The target is a lipocalin-like domain-containing protein from Flavobacterium.

Target sequence: MKKTALLFSLFLLLSSCSTTNKIGSAENALNGKWNWVSSSGGFIGKTITPASENKKTILEISNSTIKKYENGNLIFESKYAIKEEPSIYGNERKMILFENDMPKQSFEVKDNKLYLSEECNDCYQSEYVRLK

Starting minibinder sequence: SLRRYLRYIRRRYRGHPDWRIFKNFIEAGESYLRAPSRAGRDWYEERMRRMFEEAPDRPDLRRAFEEALRLLEELR

Here is the predicted structure of the unmutated complex.
């Protein structure tokens, strides 16, 4: 009786820890500084870059907070949370949910690259590279 | 008002060959009007401006989008 209840409780704790570690791992992967490489999308599938826009964009991500700088100027700052949700692009994806209610973005971190996708039709997908 | 104008162009251009472009722009404007925060409103305004910059060079599209953006500026 006591041993069976303890094992059941331990199993529930392990399940919760596994889920928390998955989100924590995604948050750890996001942490750092990121340099904007390109964005593609819009009605015509246009690609824009720092050169085409004469704009340097940096993301600083830490302490569950995203800051965006354009040409050295802080233009955006919000706390965020990560949640897996159905995506307009199919299947479930990890979402950045902003505390300030900016529209959510799906993301993927792979190697030293961060891919961000706006979750709307004819919107943009962006690539960032981790700053050294 | 921006709300009435968006309703007008939704009705006016339904069935237009470029309806997809009108629809996405109208939906962005409606989302602007419903956005609960400045960050959300700024995002939808920027989306509408990008759509105007990218839209085909057709007089009816340009006039409709320009008027909507003018009305949006009156709300700011």
């Amino acid at each position: 009786m006591k041993k069976t209840a303890l094992l059941f409780s331990l199993f529930l704790l392990l399940s919760s820890c596994s889920t928390t570690n998955k989100i924590g791992s995604a948050e750890n992967a996001l942490n750092g500084k990121w340099n904007w490489v390109s964005s593609s999308g819009g009605f015509i599938g246009k690609t824009i870059t720092p050169a085409s826009e004469n704009k340097k964009t940096i993301l600083e991500i830490s302490n569950s907070t995203i800051k965006k700088y354009e040409n050295g100027n802080l233009i955006f700052e919000s706390k965020y949370a990560i949640k897996e949700e159905p995506s307009i692009y199919g299947n479930e994806r990890k979402m950045i949910l902003f505390e300030n209610d900016m529209p959510k973005q799906s993301f993927e971190v792979k190697d030293n690259k961060l891919y961000l996708s706006e979750e709307c039709n004819d919107c943009y997908q962006s690539e960032y590279v981790r700053l050294k | 008002s921006l709300r009435r104008y968006l309703r007008y162009i939704r009705r006016r251009y339904r069935g237009h060959p470029d309806w997809r472009i009108f629809k996405n722009f109208i939906e962005a404007g409606e989302s602007y009007l419903r956005a609960p925060s400045r960050a959300g409103r700024d995002w939808y305004e920027e989306r509408m401006r990008r759509m105007f910059e990218e839209a085909p060079d057709r007089p009816d599209l340009r006039r409709a989008f320009e008027e909507a953006l003018r009305l949006l500026e009156e709300l700011r």

Nothing here was measured experimentally; all structures and binding effects are computational predictions.

## Candidate 1: Arg47 and Arg50

Arg47→Met/Arg50→Trp, in the binder's third helix, was predicted to impair binding severely. Arg47 had hydrogen-bonded to the backbone of target Asn121 and rested against Cys123, while Arg50 had formed a salt bridge with target Glu118 and lain along Tyr124. The new sequence could not be placed reliably on the target, perhaps because neither hydrophobic side chain could reproduce arginine's polar interactions. The starting design remained the running best.

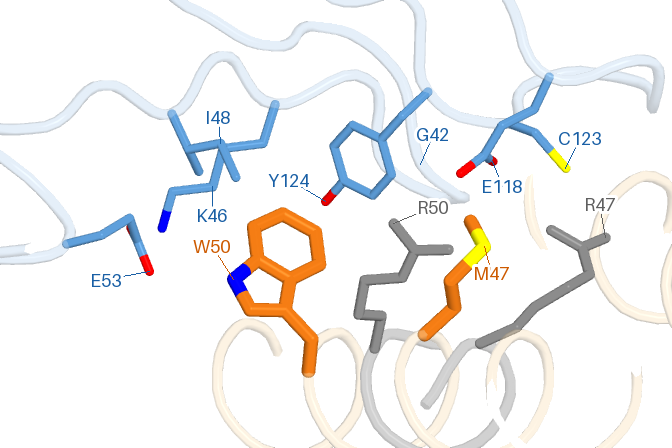
Arg47→Met/Arg50→Trp, with old side chains in gray, new ones in orange and target residues, including Glu118, Cys123 and Tyr124, in blue. These views use one predicted model apiece and draw its polar contacts as dashes; only those that persist from model to model count as bonds in the text.

## Candidate 2: Ser37 and Met51

Ser37→Asp/Met51→Phe was computed to be highly unfavorable and was dropped. Ser37, in a binder loop, had hydrogen-bonded to the backbone of target Asn100, and Met51, in helix 3, had leaned on target Phe43. No dependable binding mode emerged, so repulsion from nearby target Asp101 and crowding by the rigid phenyl ring were only possible explanations.

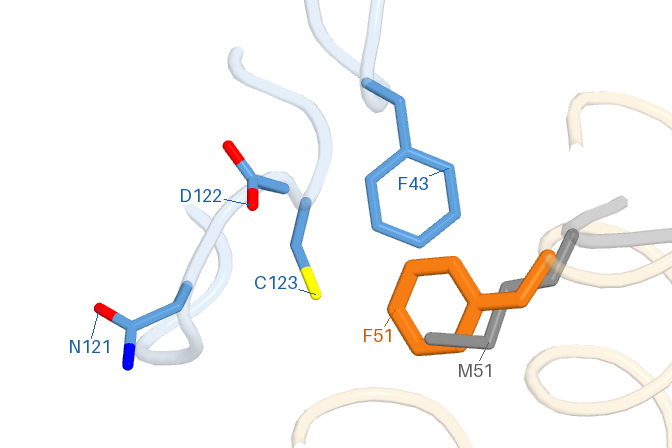
Met51→Phe beside target Phe43, Asn121, Asp122 and Cys123.

## Candidate 3: Ala39 and Glu54

The helix 3 pair Ala39→Thr/Glu54→Gln was predicted to be damaging. Residue 39 shifted its contact from target Asn100 to Met102, and binder Ser37 lost its hydrogen bond to Asn100. Gln54 kept glutamate's bond to target Tyr124 and added one to the Phe43 backbone. The cost may have come from the disturbed loop or the missing charge, and neither replacement was kept.

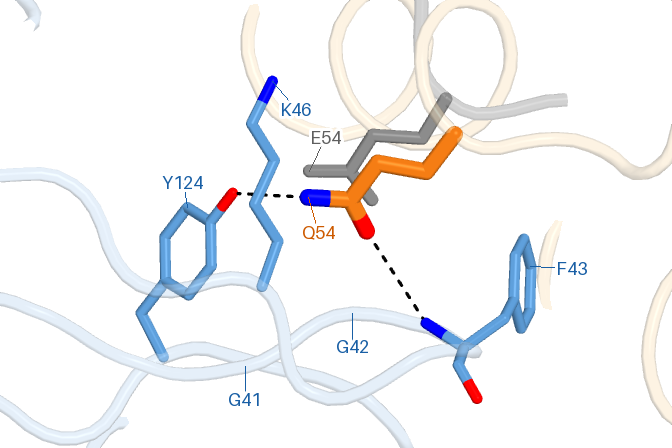
Glu54→Gln with target Gly42, Phe43, Lys46 and Tyr124.

## Candidate 4: Met51

On its own, Met51→Leu was predicted to improve binding, and it became the running best. Leucine only grazed target Phe43, against which methionine had packed. However, binder Arg20 and Glu54 now reached that ring, and Glu54 also met target Gly42. The shorter side chain probably let its neighbors settle more closely around this target loop.

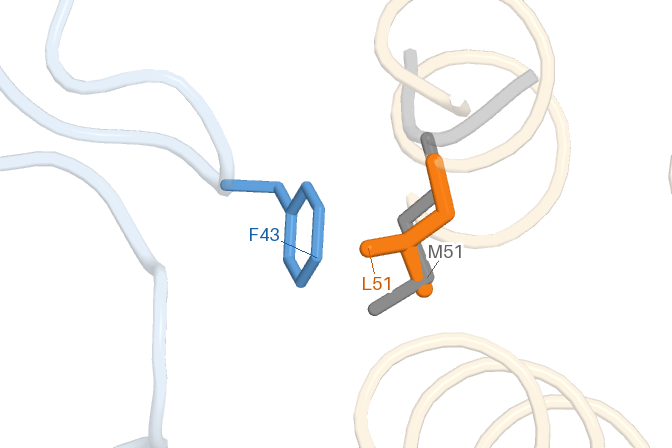
Met51→Leu next to target Phe43.

## Candidate 5: Pro36 and Pro56

Replacing two loop prolines, Pro36→Thr/Pro56→Arg, was computed to be favorable. Pro36 had simply rested against target Asp101, whereas threonine, which has the backbone NH and hydroxyl that proline lacks, hydrogen-bonded to it through both main chain and side chain. Binder Ser37 also switched its bond from target Asn100 to Asp101. Pro56 had brushed target Phe43 and Arg56 found no lasting partner, so the new contacts centered on position 36, although the replacements were not tested separately. Both were carried forward.

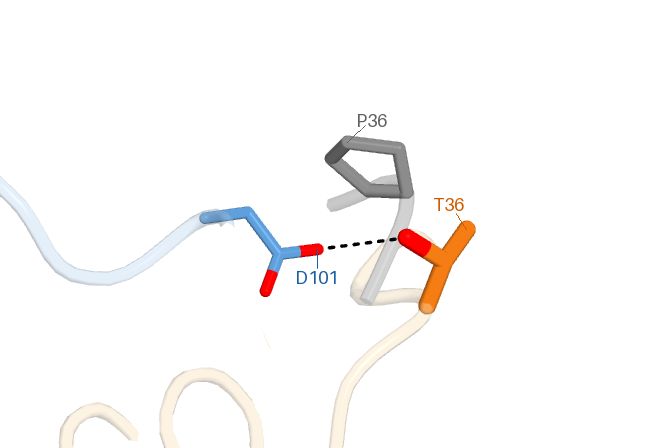
Pro36→Thr beside target Asp101.

## Candidate 6: Gly40 and Glu54

Gly40→Ile/Glu54→Thr, both in helix 3, was predicted to be very damaging and was discarded. In the running best, Gly40 lay just within reach of target Asp101 and Met102. Glu54 fitted against target Gly42, Phe43 and Ile44, hydrogen-bonding to the Phe43 backbone and to Tyr124. The candidate gave no trustworthy complex; isoleucine may have been too bulky, or threonine too short to span glutamate's partners.

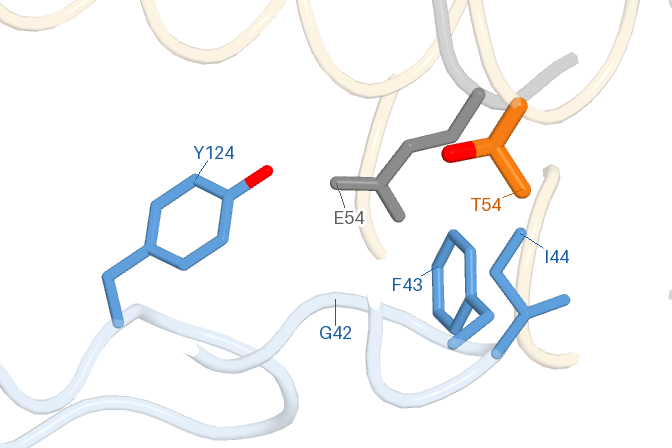
Glu54→Thr among target Gly42, Phe43, Ile44 and Tyr124.

## Candidate 7: Gly40

Gly40→Pro was predicted to be tolerated, leaving binding about the same. Proline made fuller contact with target Asp101 than glycine had, and binder Ala39 came against target Asn100, but binder Thr36 and Ser37 lost their hydrogen bonds to Asp101. The added packing seemed to offset the lost polar contacts, and the running best kept glycine.

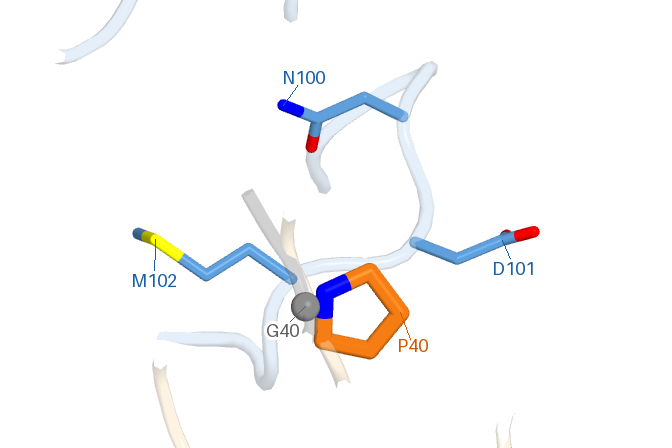
Gly40→Pro near target Asn100, Asp101 and Met102.

## Candidate 8: Arg47 and Glu54

With Arg47→Val/Glu54→Ser, predicted binding was greatly impaired, and the running best stood. The long original side chains had reached from helix 3 to separate target sites, Arg47 to Asn121 and Cys123, and Glu54 to the Phe43 loop and Tyr124. No convincing arrangement was found for the candidate, plausibly because valine and serine fell short of those sites.

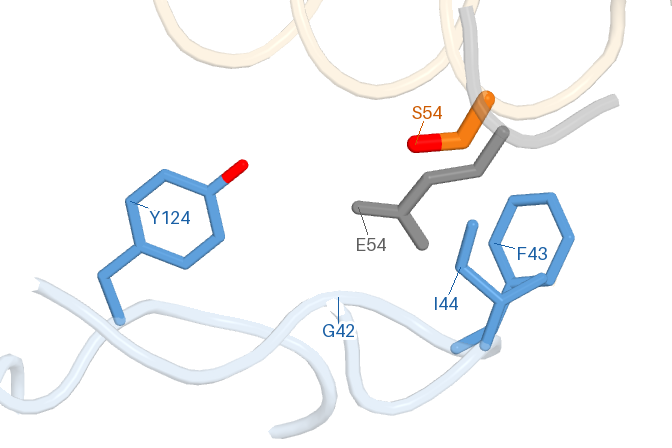
Glu54→Ser with target Gly42, Phe43, Ile44 and Tyr124.

## Candidate 9: Asn24 and Asp42

Asn24→Tyr/Asp42→Val was predicted to be advantageous and became the running best. In helix 2, tyrosine preserved asparagine's hydrogen bond to target Asp122 while adding packing against Asn121 and Asp122. In helix 3, Val42 lightly touched target Ile75, where aspartate had made no steady contact. Burying more surface without sacrificing the hydrogen bond may explain the pair's gain, which came despite binder Glu46 approaching the similarly charged target Glu70.

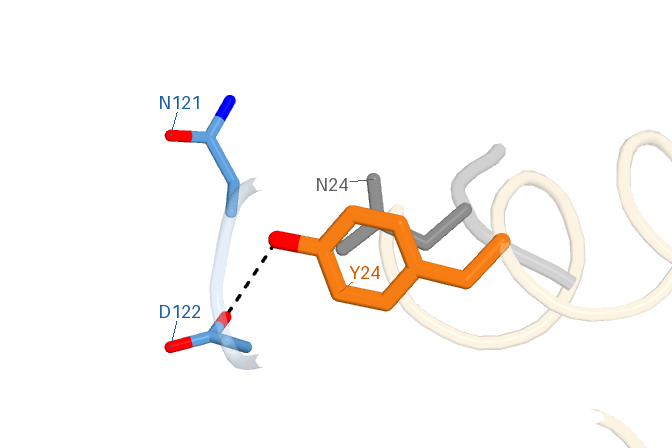
Asn24→Tyr beside target Asn121 and Asp122.

## Candidate 10: Arg38 and Trp43

The helix 3 replacements Arg38→Ile/Trp43→Lys were computed to be strongly unfavorable and were not retained. Arg38 had hydrogen-bonded to the backbone of target Ile75, and Trp43 had covered target Met102, Pro103, Glu118 and Cys120. The binder's position became uncertain, so the new contacts could not be read. Isoleucine's side chain cannot donate a hydrogen bond and lysine lacks the indole's broad face, and either could have mattered.

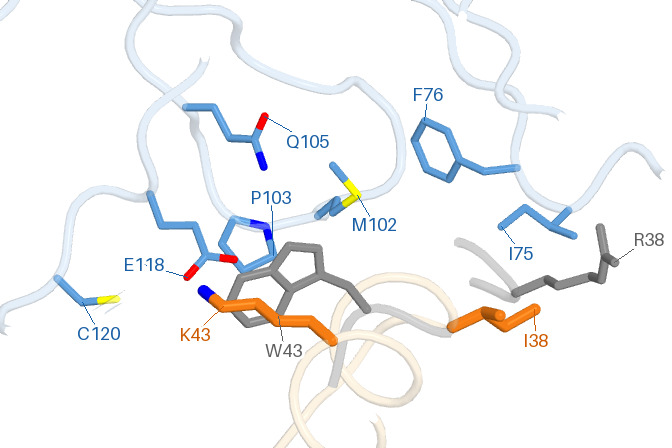
Arg38→Ile/Trp43→Lys with target Ile75, Met102, Pro103, Glu118 and Cys120.

## Candidate 11: Ala35, Ala39 and Arg58

Together, Ala35→Ser/Ala39→Gly/Arg58→Phe were predicted to improve binding, and all three entered the running best. In the binder's loops, Ser35 turned a packing contact with target Asp101 into a hydrogen bond, and Phe58 settled against target Phe43, which arginine had only skimmed. In helix 3, Gly39 gave up most of alanine's contact with target Phe76 and Met102.

Nearby, binder Ser37 gained contact with target Asn100, while binder Thr36 lost its side-chain bond to Asp101 and binder Trp43 left Met102. The new aromatic and polar contacts presumably outweighed these losses, though no single replacement could be credited.

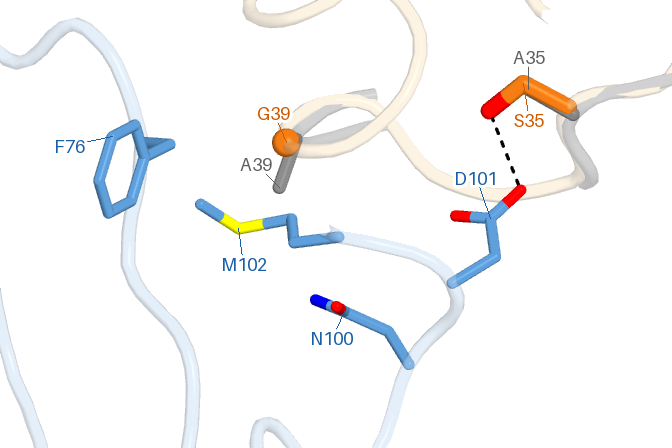
Ala35→Ser/Ala39→Gly near target Phe76, Asn100, Asp101 and Met102.

## Candidate 12: Val42, Arg50 and Glu54

Val42→Gln/Arg50→Phe/Glu54→Met, all along helix 3, was predicted to impair binding sharply and was set aside. Val42 had been only marginally in contact with target Ile75, but Arg50 and Glu54 had both lain against target Tyr124. No reliable complex was obtained. Methionine has roughly glutamate's reach but not its hydrogen-bonding ability, so losing the bonds to Tyr124 and the target Phe43 backbone was a likely contributor.

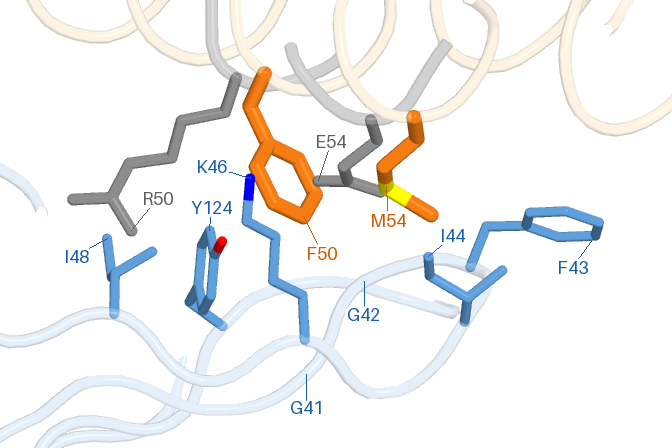
Arg50→Phe/Glu54→Met with target Gly42, Phe43, Ile44 and Tyr124.

## Candidate 13: Thr36, Trp43 and Leu51

Thr36→Arg/Trp43→Tyr/Leu51→Ile was computed to be unfavorable, leaving the running best unchanged. Arg36 kept the main-chain bond to target Asp101. Tyr43 retained tryptophan's contacts with target Pro103 and Glu118, reached Met102 and hydrogen-bonded to Glu118. Against that, the β-branched Ile51 scarcely met target Phe43, and binder Ser35, Ser37 and Arg47 lost interactions with target Asp101, Asn100 and Asn121, respectively. This scattered loosening apparently cost more than the tyrosine's new contacts supplied.

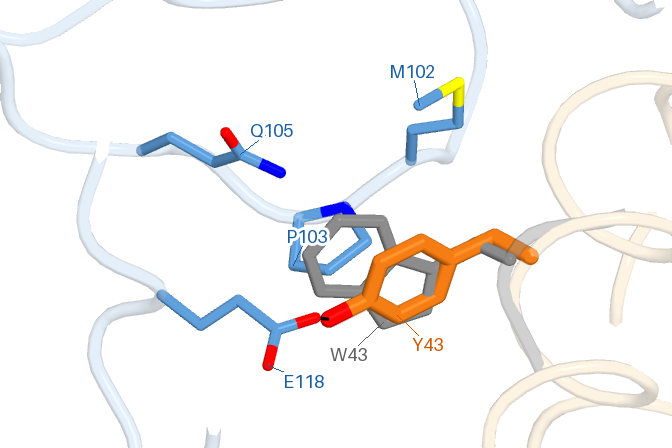
Trp43→Tyr among target Met102, Pro103, Gln105 and Glu118.

## Candidate 14: Arg47 and Leu51

The prediction for Arg47→Lys/Leu51→Phe was severely impaired binding, and neither was adopted. Lysine kept the positive charge but lost the hydrogen bond to the target Asn121 backbone, making only glancing contact with Cys120 and Cys123. Phe51 still lay against target Phe43, but binder Tyr24 lost its bond to target Asp122, and binder Arg56 drew near the positive target Lys46. This suggested that position 47 needed the guanidinium group as well as the charge, although Phe51 may have shared the blame.

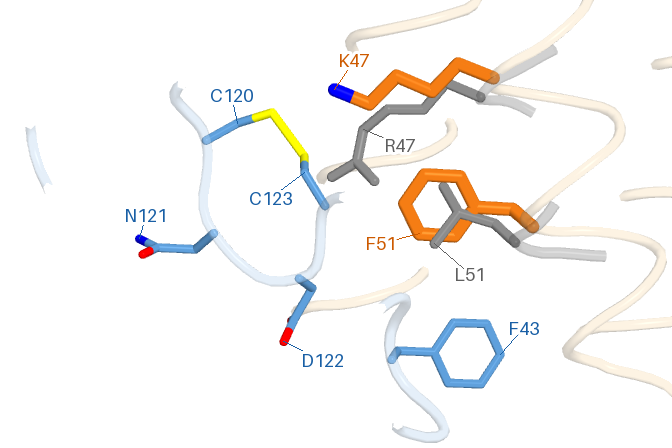
Arg47→Lys/Leu51→Phe with target Phe43 and Cys120 through Cys123.

## Candidate 15: Arg20, Val42 and Glu54

Arg20→Met/Val42→Ile/Glu54→Ala was predicted to be highly damaging and went no further. Met20, in helix 2, gave up the salt bridge to target Asp122 and found no other partner. Ala54 lost glutamate's hydrogen bonds and hardly reached target Phe43 and Ile44. Binder Tyr24 also lost its bond to Asp122, and binder Phe58 came off Phe43. Closer contact between Ile42 and target Ile75, with a new bond from binder Trp43 to target Glu118, evidently could not compensate.

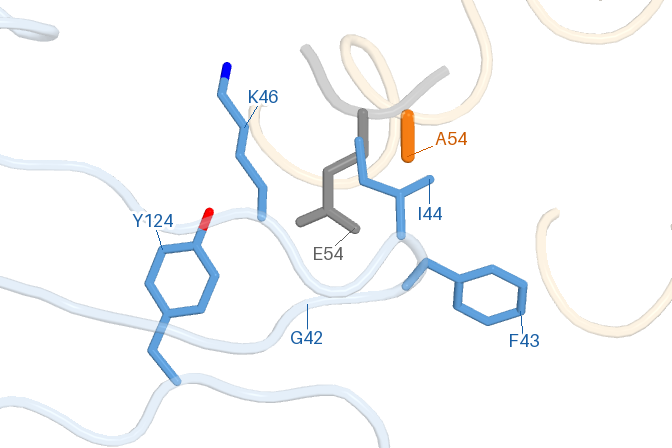
Glu54→Ala near target Gly42, Phe43, Ile44 and Tyr124.

## Candidate 16: Glu54

The single replacement Glu54→Ile was computed to be very unfavorable, so glutamate stayed. Isoleucine still touched target Phe43 but lost the hydrogen bonds to its backbone and to Tyr124, along with the rest of glutamate's packing. Again binder Phe58 left Phe43 and binder Tyr24 lost its bond to target Asp122. With position 54 isolated, the result suggested that its polar contacts helped hold the wider interface in register.

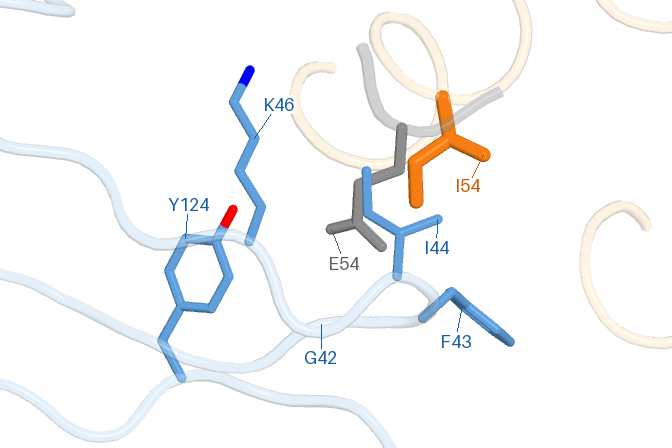
Glu54→Ile beside target Gly42, Phe43, Ile44 and Tyr124.

## Candidate 17: Leu51 and Glu54

Leu51→Phe/Glu54→Asn was predicted to impair binding and was not kept. Phe51 contacted target Asp122 as well as Phe43, and Asn54 hydrogen-bonded to target Tyr124 and the backbones of Phe43 and Ile44. Binder Tyr24 moved its bond from Asp122 to target Asn121, while binder Arg47 gained one to the Asp122 backbone. These contacts did not readily explain the decline. Still, as with glutamine, an amide at position 54 preserved hydrogen bonding and accompanied a smaller loss than the other replacements there.

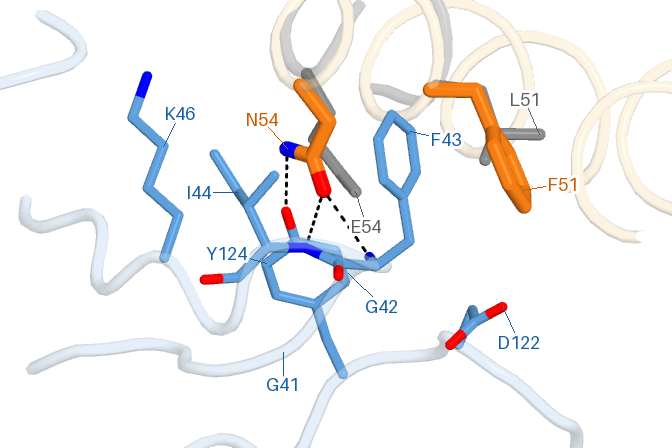
Leu51→Phe/Glu54→Asn with target Phe43, Ile44, Asp122 and Tyr124.

## Candidate 18: Tyr24 and Arg50

The computed effect of Tyr24→Asp/Arg50→His was unfavorable, and the running best was retained. Asp24 lost tyrosine's packing and hydrogen bond and placed a negative charge beside target Asp122. His50 stayed against target Tyr124, as arginine had. Repulsion and lost surface at position 24 offered the simplest explanation, though a cost from histidine could not be excluded.

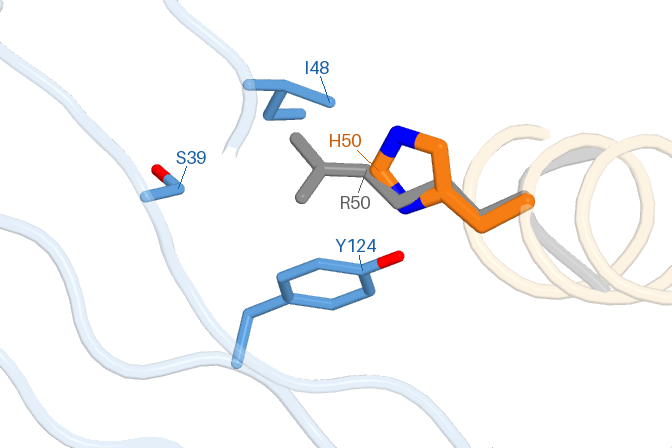
Arg50→His near target Ser39, Ile48 and Tyr124.

## Candidate 19: Arg38 and Glu53

Arg38→His/Glu53→Val, in helix 3, was predicted to be essentially neutral. Histidine maintained the hydrogen bond to the backbone of target Ile75. Valine removed a negative charge close to the target's own Glu53 and made faint contact with target Lys46, while binder Glu54 gained a bond to the target Ile44 backbone. The contacts did not show why this brought no benefit, and neither replacement was carried forward.

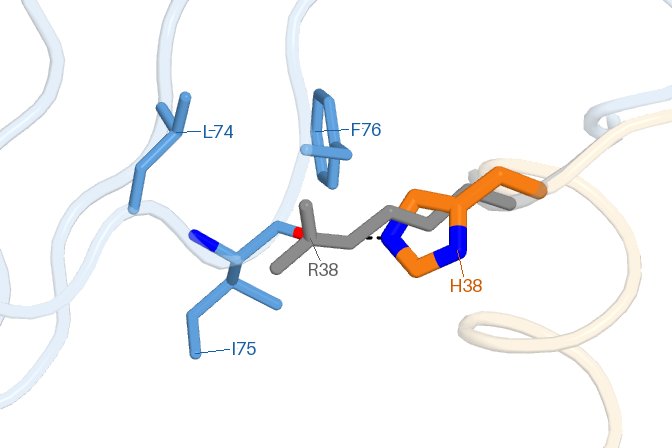
Arg38→His beside target Leu74, Ile75 and Phe76.

## The resulting design

The overall best was candidate 11, which carried Asn24→Tyr/Ala35→Ser/Pro36→Thr/Ala39→Gly/Asp42→Val/Met51→Leu/Pro56→Arg/Arg58→Phe. It was predicted to bind far better than the starting design, and its interface was modelled with confidence.

Final sequence: SLRRYLRYIRRRYRGHPDWRIFKYFIEAGESYLRSTSRGGRVWYEERMRRLFEEARDFPDLRRAFEEALRLLEELR

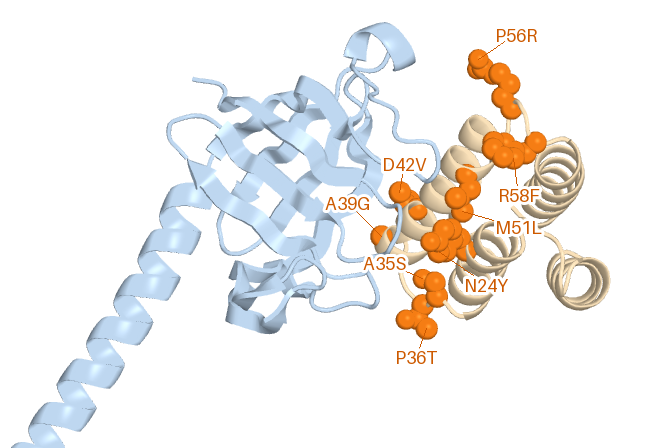
The whole final complex, with the target in pale blue, the binder in pale orange and side chains that differ from the start as orange spheres.

## What this target wants

The predictions favored a binder that surrounded target Phe43 with hydrophobic side chains, here Ile21, Leu51 and Phe58, and tied the backbone of that loop to target Tyr124 through Glu54. Leucine at 51 and glutamate at 54 had direct support from single replacements. Every candidate that altered Glu54 lost ground, most heavily with nonpolar or small hydroxyl side chains.

The other preferences were inferred from combined replacements. Along target Asn121 to Tyr124, the predictions favored Arg20 for its salt bridge, Tyr24 for packing with a hydrogen bond, Arg47 for reaching the backbone and Arg50 for covering the tyrosine. They also favored a broad aromatic side chain, Trp43, over target Pro103 and Glu118, and small hydrogen-bond donors at binder positions 35 to 37 facing target Asp101. Binder position 38 accepted either arginine or histidine as a partner for the target Ile75 backbone.

They argued against acidic side chains near target Asp101 or Asp122, phenylalanine or isoleucine at binder position 51, and replacing Arg47, even with lysine. Above all, they argued against trading the long polar anchors of helix 3 for hydrophobic side chains.